Side-chain changes in a minibinder against the HTRA2 PDZ domain

A lone tryptophan marks the site considered here, on the PDZ domain of the mitochondrial serine protease HTRA2 from Drosophila sechellia. All structures and outcomes described are computed predictions, and none has been tested by experiment.

The target sequence is MGITMLTLTPDILFELKSRSQNMPSNLTHGVLVWKVIVGSPAHSGGLQPGDIVTHINKKEIKNSSDVYDALADNSKTLDIVILRGV

The starting minibinder, of 63 residues, is GPAEIRIRNEAPSSGSSYYVSPNVNWLFDRFYEKLREAREAGDEAAIRKAEAILRQLLNMPHV

Predicted complex (target, then binder):
């Protein structure tokens, strides 16, 4: 897939929200994209550092384990829902 | 073979934006700063919390 990811724990979410006032106050979990490998499927699909992944193939993503579980389904297509700011 | 990735951004349509800078390295600086402050205060719970987060940042999984 080609990403490094960070599970958004409450303390990490608090720090993200303090830096970005536009972040939803009701966001309680997700996985932050930290790094995207150039030339990877993630890069080609348009994932960027700073994206917050909330769903993959309609499954809620709360941590990195959920990401691994979604990828283990051997799906040909990954429909990824993100939150991205400007 | 690698899967095809399609993304959809669910930012609110009302003109509000969610923002996390593509330069996310400031999180390391912030939590090192919190660790230093906790050590100066002698706050054992805050020390353990900051250390756990820094270990998470140093051991981020890859897929």
């Amino acid at each position: 897939m080609g990403i490094t990811m960070l599970t958004l724990t409450p303390d990490i979410l608090f720090e993200l929200k303090s830096r970005s006032q536009n972040m939803p106050s009701n966001l309680t979990h997700g996985v932050l994209v930290w790094k995207v490998i150039v030339g990877s499927p993630a890069h080609s699909g348009g994932l960027q550092p700073g994206d917050i992944v909330t769903h993959i193939n309609k499954k809620e993503i709360k941590n990195s384990s959920d990401v691994y579980d979604a990828l283990a389904d051997n799906s040909k297509t990954l429909d990824i829902v993100i939150l991205r700011g400007v | 073979g690698p899967a095809e990735i399609r993304i959809r951004n669910e930012a609110p349509s009302s003109g509000s934006s969610y923002y996390v800078s593509p330069n996310v390295n400031w999180l390391f600086d912030r939590f090192y700063e919190k660790l230093r402050e906790a050590r100066e205060a002698g706050d054992e719970a805050a020390i353990r919390k900051a250390e756990a987060i820094l270990r998470q940042l140093l051991n981020m999984p890859h897929v």

The tryptophan, target Trp34, meets side chains from both binder helices, which also cover the target helix bearing Asp11, Ile12 and Glu15. The binder's first strand pairs with target residues 76 to 82, and its tail follows the target's first few residues. Each variant is built on, and compared with, the best design so far, called the template.

The first variant makes the change Ala11Tyr, and predicted binding is about the same. In this binder loop, alanine only grazes target Leu83 and Arg84, whereas tyrosine rests against Pro24 and Leu83. The added contact brings no evident benefit, and the change is not kept.

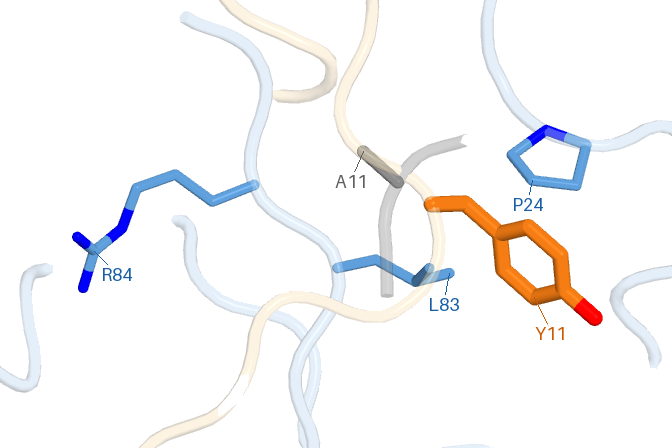
Ala11Tyr, with the old side chain in gray, the new in orange, and target Pro24, Leu83 and Arg84 in blue. Dashes in these pictures mark polar contacts in a single prediction; a bond that most other predictions lack is treated as absent in the text.

Swapping in Arg30Gly is expected to leave an equally good binder. The arginine, on the first helix, forms a salt bridge with target Glu15, while glycine merely brushes target Arg19. That bridge seems dispensable on its own, and the template stays as it is.

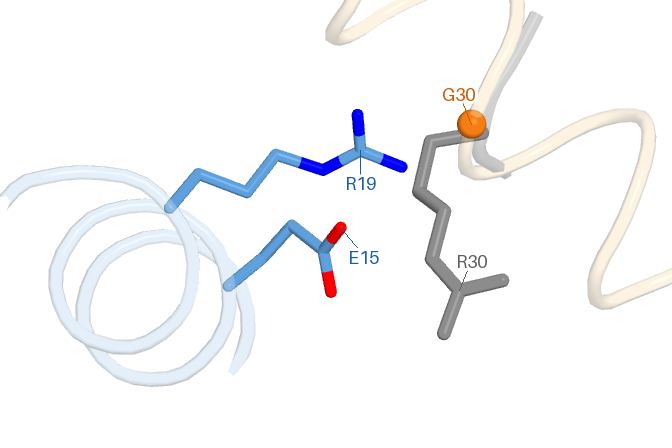
Arg30Gly beside target Glu15 and Arg19.

The modelled effect of Ile5Ser is unfavorable for binding. Isoleucine on the first strand sits among target Pro41, Gly45, Leu78 and Ile80, but serine offers only a backbone hydrogen bond to Ile80. A small polar side chain probably leaves this hydrophobic patch poorly covered.

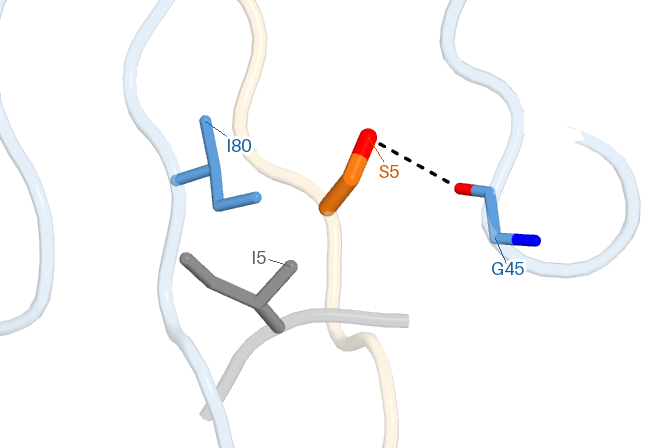
Ile5Ser near target Gly45 and Ile80, with the old binder laid onto the new pose.

Predicted affinity after Arg6Lys + Leu27Lys stands below that of the template. Lysine at position 6 preserves the contact with target Thr77 and the backbone pairing with Leu78 and Ile80. On the first helix, however, leucine lies against target Leu16 and Trp34, and its replacement finds no lasting partner. Losing this nonpolar contact is the likelier cause, although neither change is tested alone.

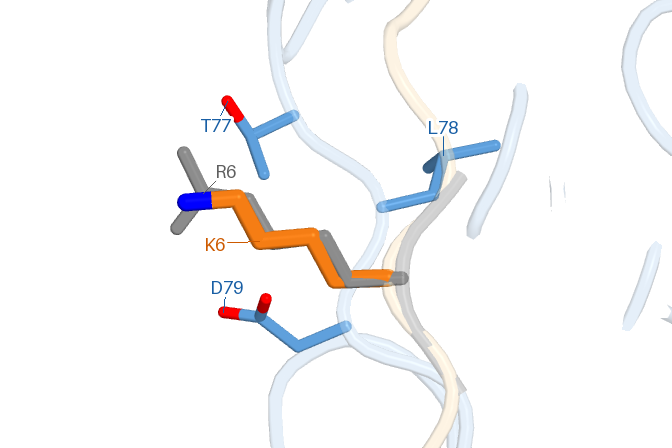
Arg6Lys with target Thr77, Leu78 and Asp79.

The binder next receives Pro2Trp + Ser17Thr, and the computed outcome is a large decline. Proline has no steady contact, whereas tryptophan reaches a patch including target Pro24, Ile52 and Leu83. Loop position 17 moves from the fringe of target Asn22, Gly85 and Val86 to that of Ile37. The pose shifts, parting binder Leu27 from target Leu16 and binder Leu57 from target Trp34, so the new contacts may come at the helices' expense.

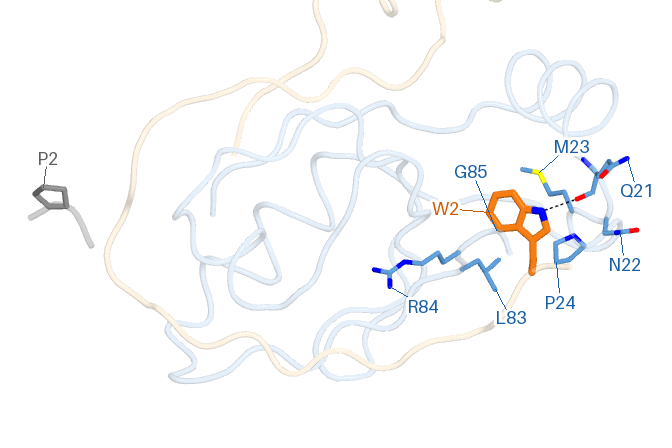
Pro2Trp near target residues 21 to 24 and 83 to 85, with the old binder laid onto the new pose.

Introducing Glu4Tyr is predicted to give a stronger binder. Glutamate on the first strand makes backbone hydrogen bonds with target Lys76 and Leu78; tyrosine instead lies against Val81, which suggests that the strand has repositioned. Binder Asn9 and Ser13 gain hydrogen bonds to the target's amino-terminal backbone, while binder Trp26 leaves target Leu16. The gain may reflect both this rearrangement and the fit of an aromatic ring against valine. This variant becomes the template.

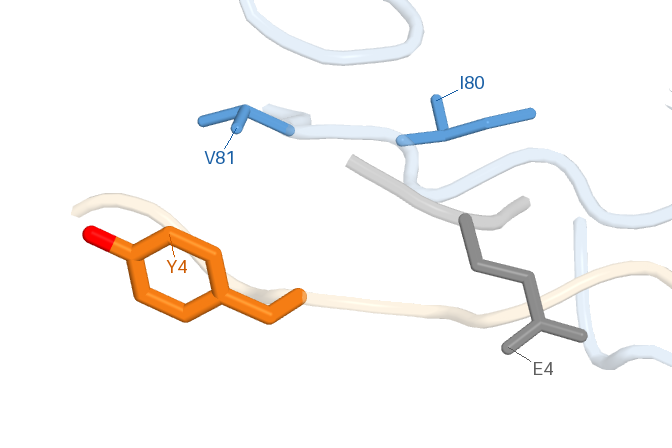
Glu4Tyr by target Ile80 and Val81, with the old binder laid onto the new pose.

Val63Ala is neutral for modelled binding. The terminal valine touches target Met1, Ile3, Met5, Tyr68 and Leu71. Alanine retains only Met5 from that packing but keeps the backbone hydrogen bonds to target Gly2 and Ile3, which may suffice to hold the tail. The template keeps valine.

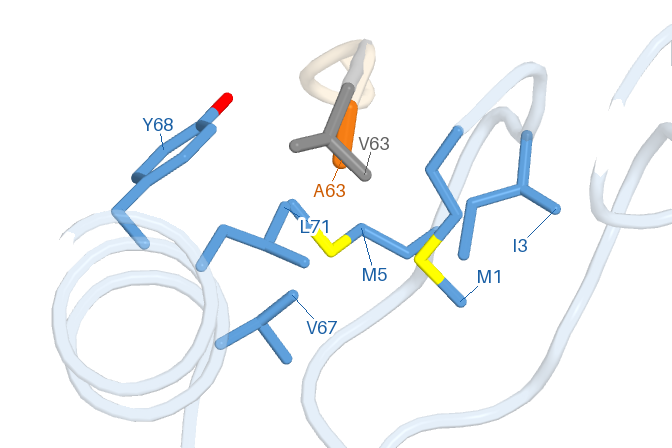
Val63Ala among target Met1, Ile3, Met5, Val67, Tyr68 and Leu71.

Computed affinity after Arg8His + Pro61Glu is level with that of the template. Either residue at strand position 8 only skims target Pro41, Lys76 and Thr77. In the tail, glutamate keeps the backbone bond to target Met5 and the contact with Tyr68, while trading proline's packing against Met5 for hydrogen bonds to Ser64 and Tyr68. The exchange appears even, and neither change is carried forward.

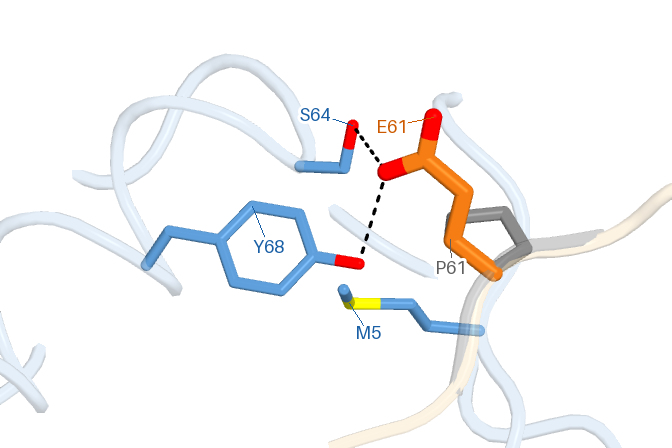
Pro61Glu with target Met5, Ser64 and Tyr68.

With Val24Asn + Ile53Val, the predicted outcome for binding is an improvement. Position 24, on the first helix, remains against target Trp34, and binder Phe28 regains contact with that ring. On the second helix, the shorter valine keeps target Ile12 but no longer reaches Asp11. The helices may settle better around the tryptophan, though neither change can be credited separately. Both enter the template.

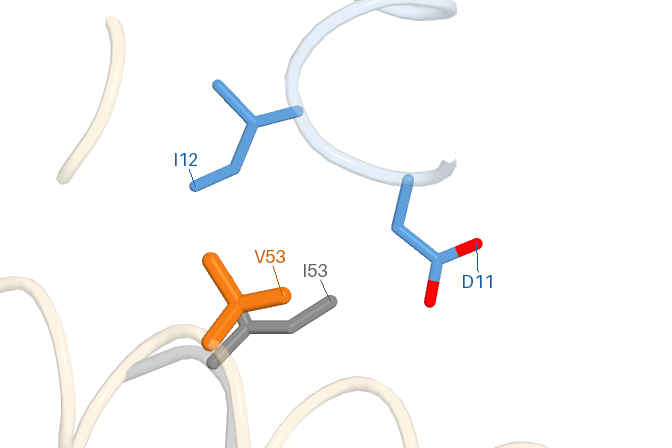
Ile53Val beside target Asp11 and Ile12.

Swapping in Gly1Ser + Ile7Val is expected to weaken the binder. Isoleucine fits among target Pro41, Ala42, Leu47 and Ile80 and pairs with the Leu78 backbone, whereas valine touches only Leu47 and Ile82. Position 1 drifts from the edge of target Leu83 to that of Met1. The pose shifts, and binder Tyr4 leaves target Val81 to pair with Lys76 and Leu78, as position 4 does in the starting design. Either change could prompt this apparent reversion.

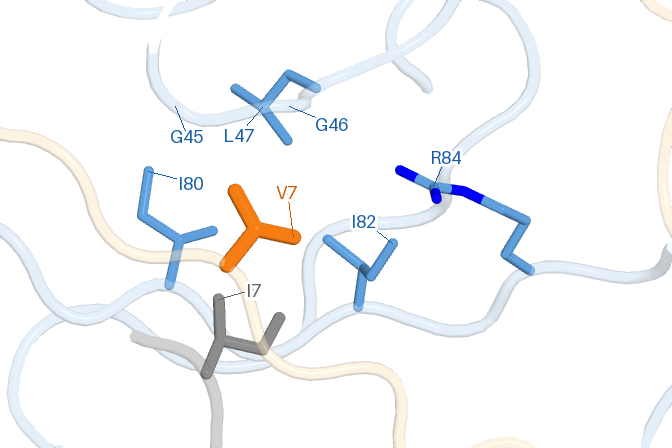
Ile7Val near target Leu47, Ile80 and Ile82, with the old binder laid onto the new pose.

The computed effect of Pro2Leu is neutral. Proline lightly touches target residues 81 to 83, while leucine settles against Val81, and binder Gly1 gains a backbone hydrogen bond to target Arg84. Extra contact at this end of the chain seems to add little, and proline is retained.

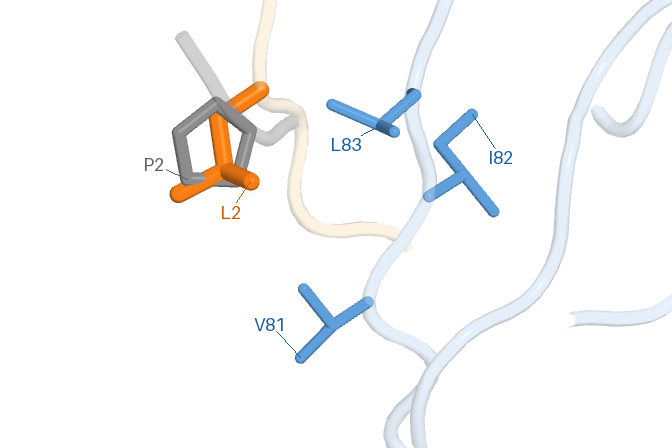
Pro2Leu alongside target Val81, Ile82 and Leu83.

Predicted affinity after Ser17Asn matches that of the template. Both loop residues lie against target Val38 and pair with its backbone, an interaction that either small polar residue can apparently support. Serine stays.

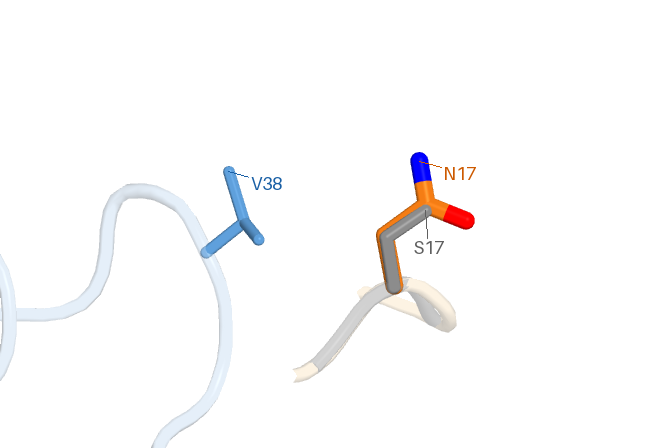
Ser17Asn next to target Val38.

The tail is next changed by Met60Ala + Val63Ala, and modelled binding declines. Methionine spans target Thr4, Met5, Leu6 and Trp34, of which alanine reaches only the tryptophan. Position 63 again gives up most of its packing, and binder Pro61 loses target Tyr68. Since Val63Ala alone is tolerated on an earlier template, the loss probably reflects the missing methionine or the cost of trimming both anchors together.

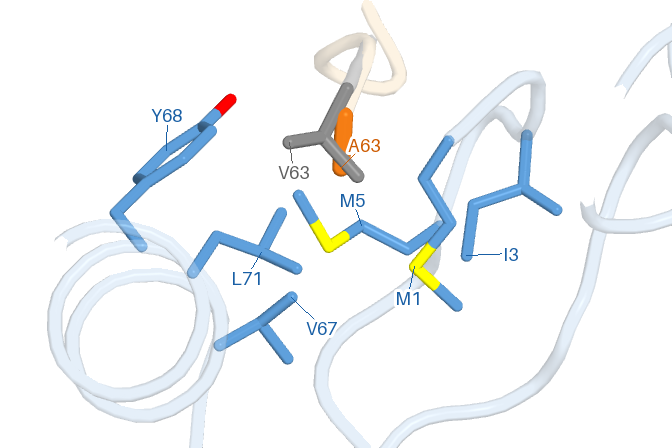
Val63Ala facing target Met1, Ile3, Met5, Val67, Tyr68 and Leu71.

Introducing Lys49Arg is predicted to leave the binder about as good as before. Lysine on the second helix scarcely reaches target Asp11, whereas arginine lies against it and forms a salt bridge. Binder His62 meanwhile loses contact with target Gly2 and Ile3. The effects may cancel, or the bridge may be worth little in competition with water. The template is unchanged.

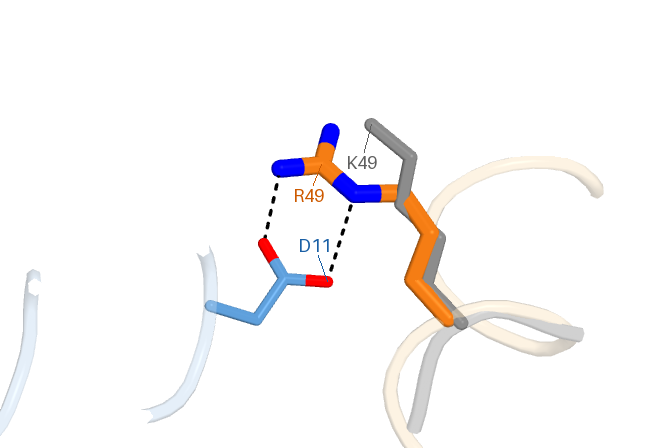
Lys49Arg opposite target Asp11.

Gly1Ser + Val63Ala is strongly unfavorable for computed binding. Serine loses glycine's faint contact with target Leu83. Alanine keeps backbone bonds to target Gly2 and Ile3 and touches Met1 and Tyr68, but gives up packing with Ile3, Met5 and Leu71. The pose shifts, separating binder Ala3 from target Ile82 and binder Tyr4 from target Val81. Both variants containing Gly1Ser show this movement, which casts suspicion on the serine without isolating it.

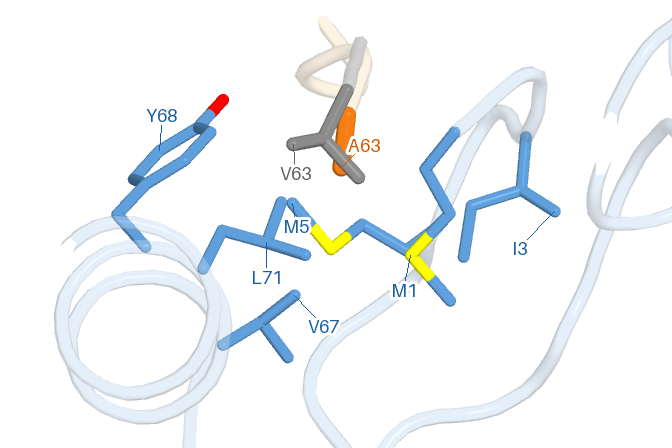
Val63Ala with target Met1, Ile3, Met5, Val67, Tyr68 and Leu71.

Expected affinity after Phe31Trp + Leu57Pro stands far below that of the template. Either aromatic residue at position 31 contacts target Asp11 and Glu15. Leucine on the second helix lies against target Leu6 and Trp34, but proline makes no stable contact, and binder Leu27 also loses the tryptophan. Proline lacks the backbone hydrogen-bond donor that a helix uses, so it is the more plausible cause, though the changes are not separated.

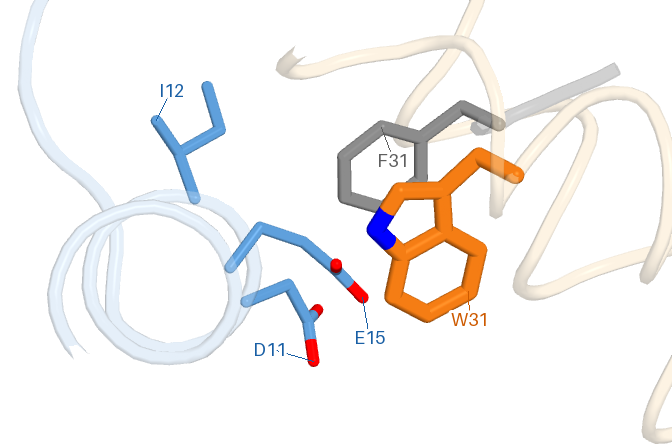
Phe31Trp beside target Asp11, Ile12 and Glu15.

The best design overall carries Glu4Tyr + Val24Asn + Ile53Val. It is predicted to bind far better than the starting design, and its interface is modelled with confidence.

Its sequence is GPAYIRIRNEAPSSGSSYYVSPNNNWLFDRFYEKLREAREAGDEAAIRKAEAVLRQLLNMPHV

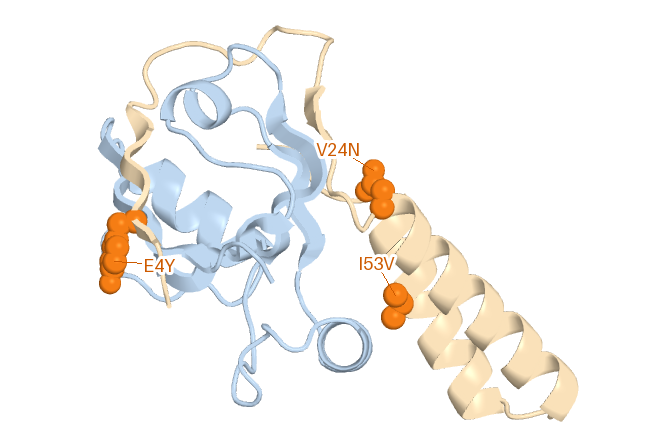
The final complex, with the target in pale blue, the binder in pale orange, and side chains that differ from the start as orange spheres.

The predictions favor a binder that holds this target through a strand, a helical face and a tail. In the strand, binder residues 3, 5, 7 and 9 pair with target Ile82, Ile80, Leu78 and Lys76, running opposite to their starting direction. The favored arrangement has tyrosine at position 4 against target Val81 and large branched hydrophobic side chains at 5 and 7. Around target Trp34, the preferred designs keep leucines at 27 and 57 and phenylalanine at 28, with asparagine at 24 and valine at 53 supported as a pair. In the tail, the predictions favor backbone pairing and a long nonpolar residue at 60, with valine the safer choice at 63.

Extra loop contacts and individual salt bridges to target Asp11 or Glu15 make little predicted difference. The changes to avoid are a small polar residue at binder position 5 and, on the less direct evidence of paired changes, a charge at 27, proline at 57, trimming both tail anchors, and alterations near the amino terminus that displace the pose.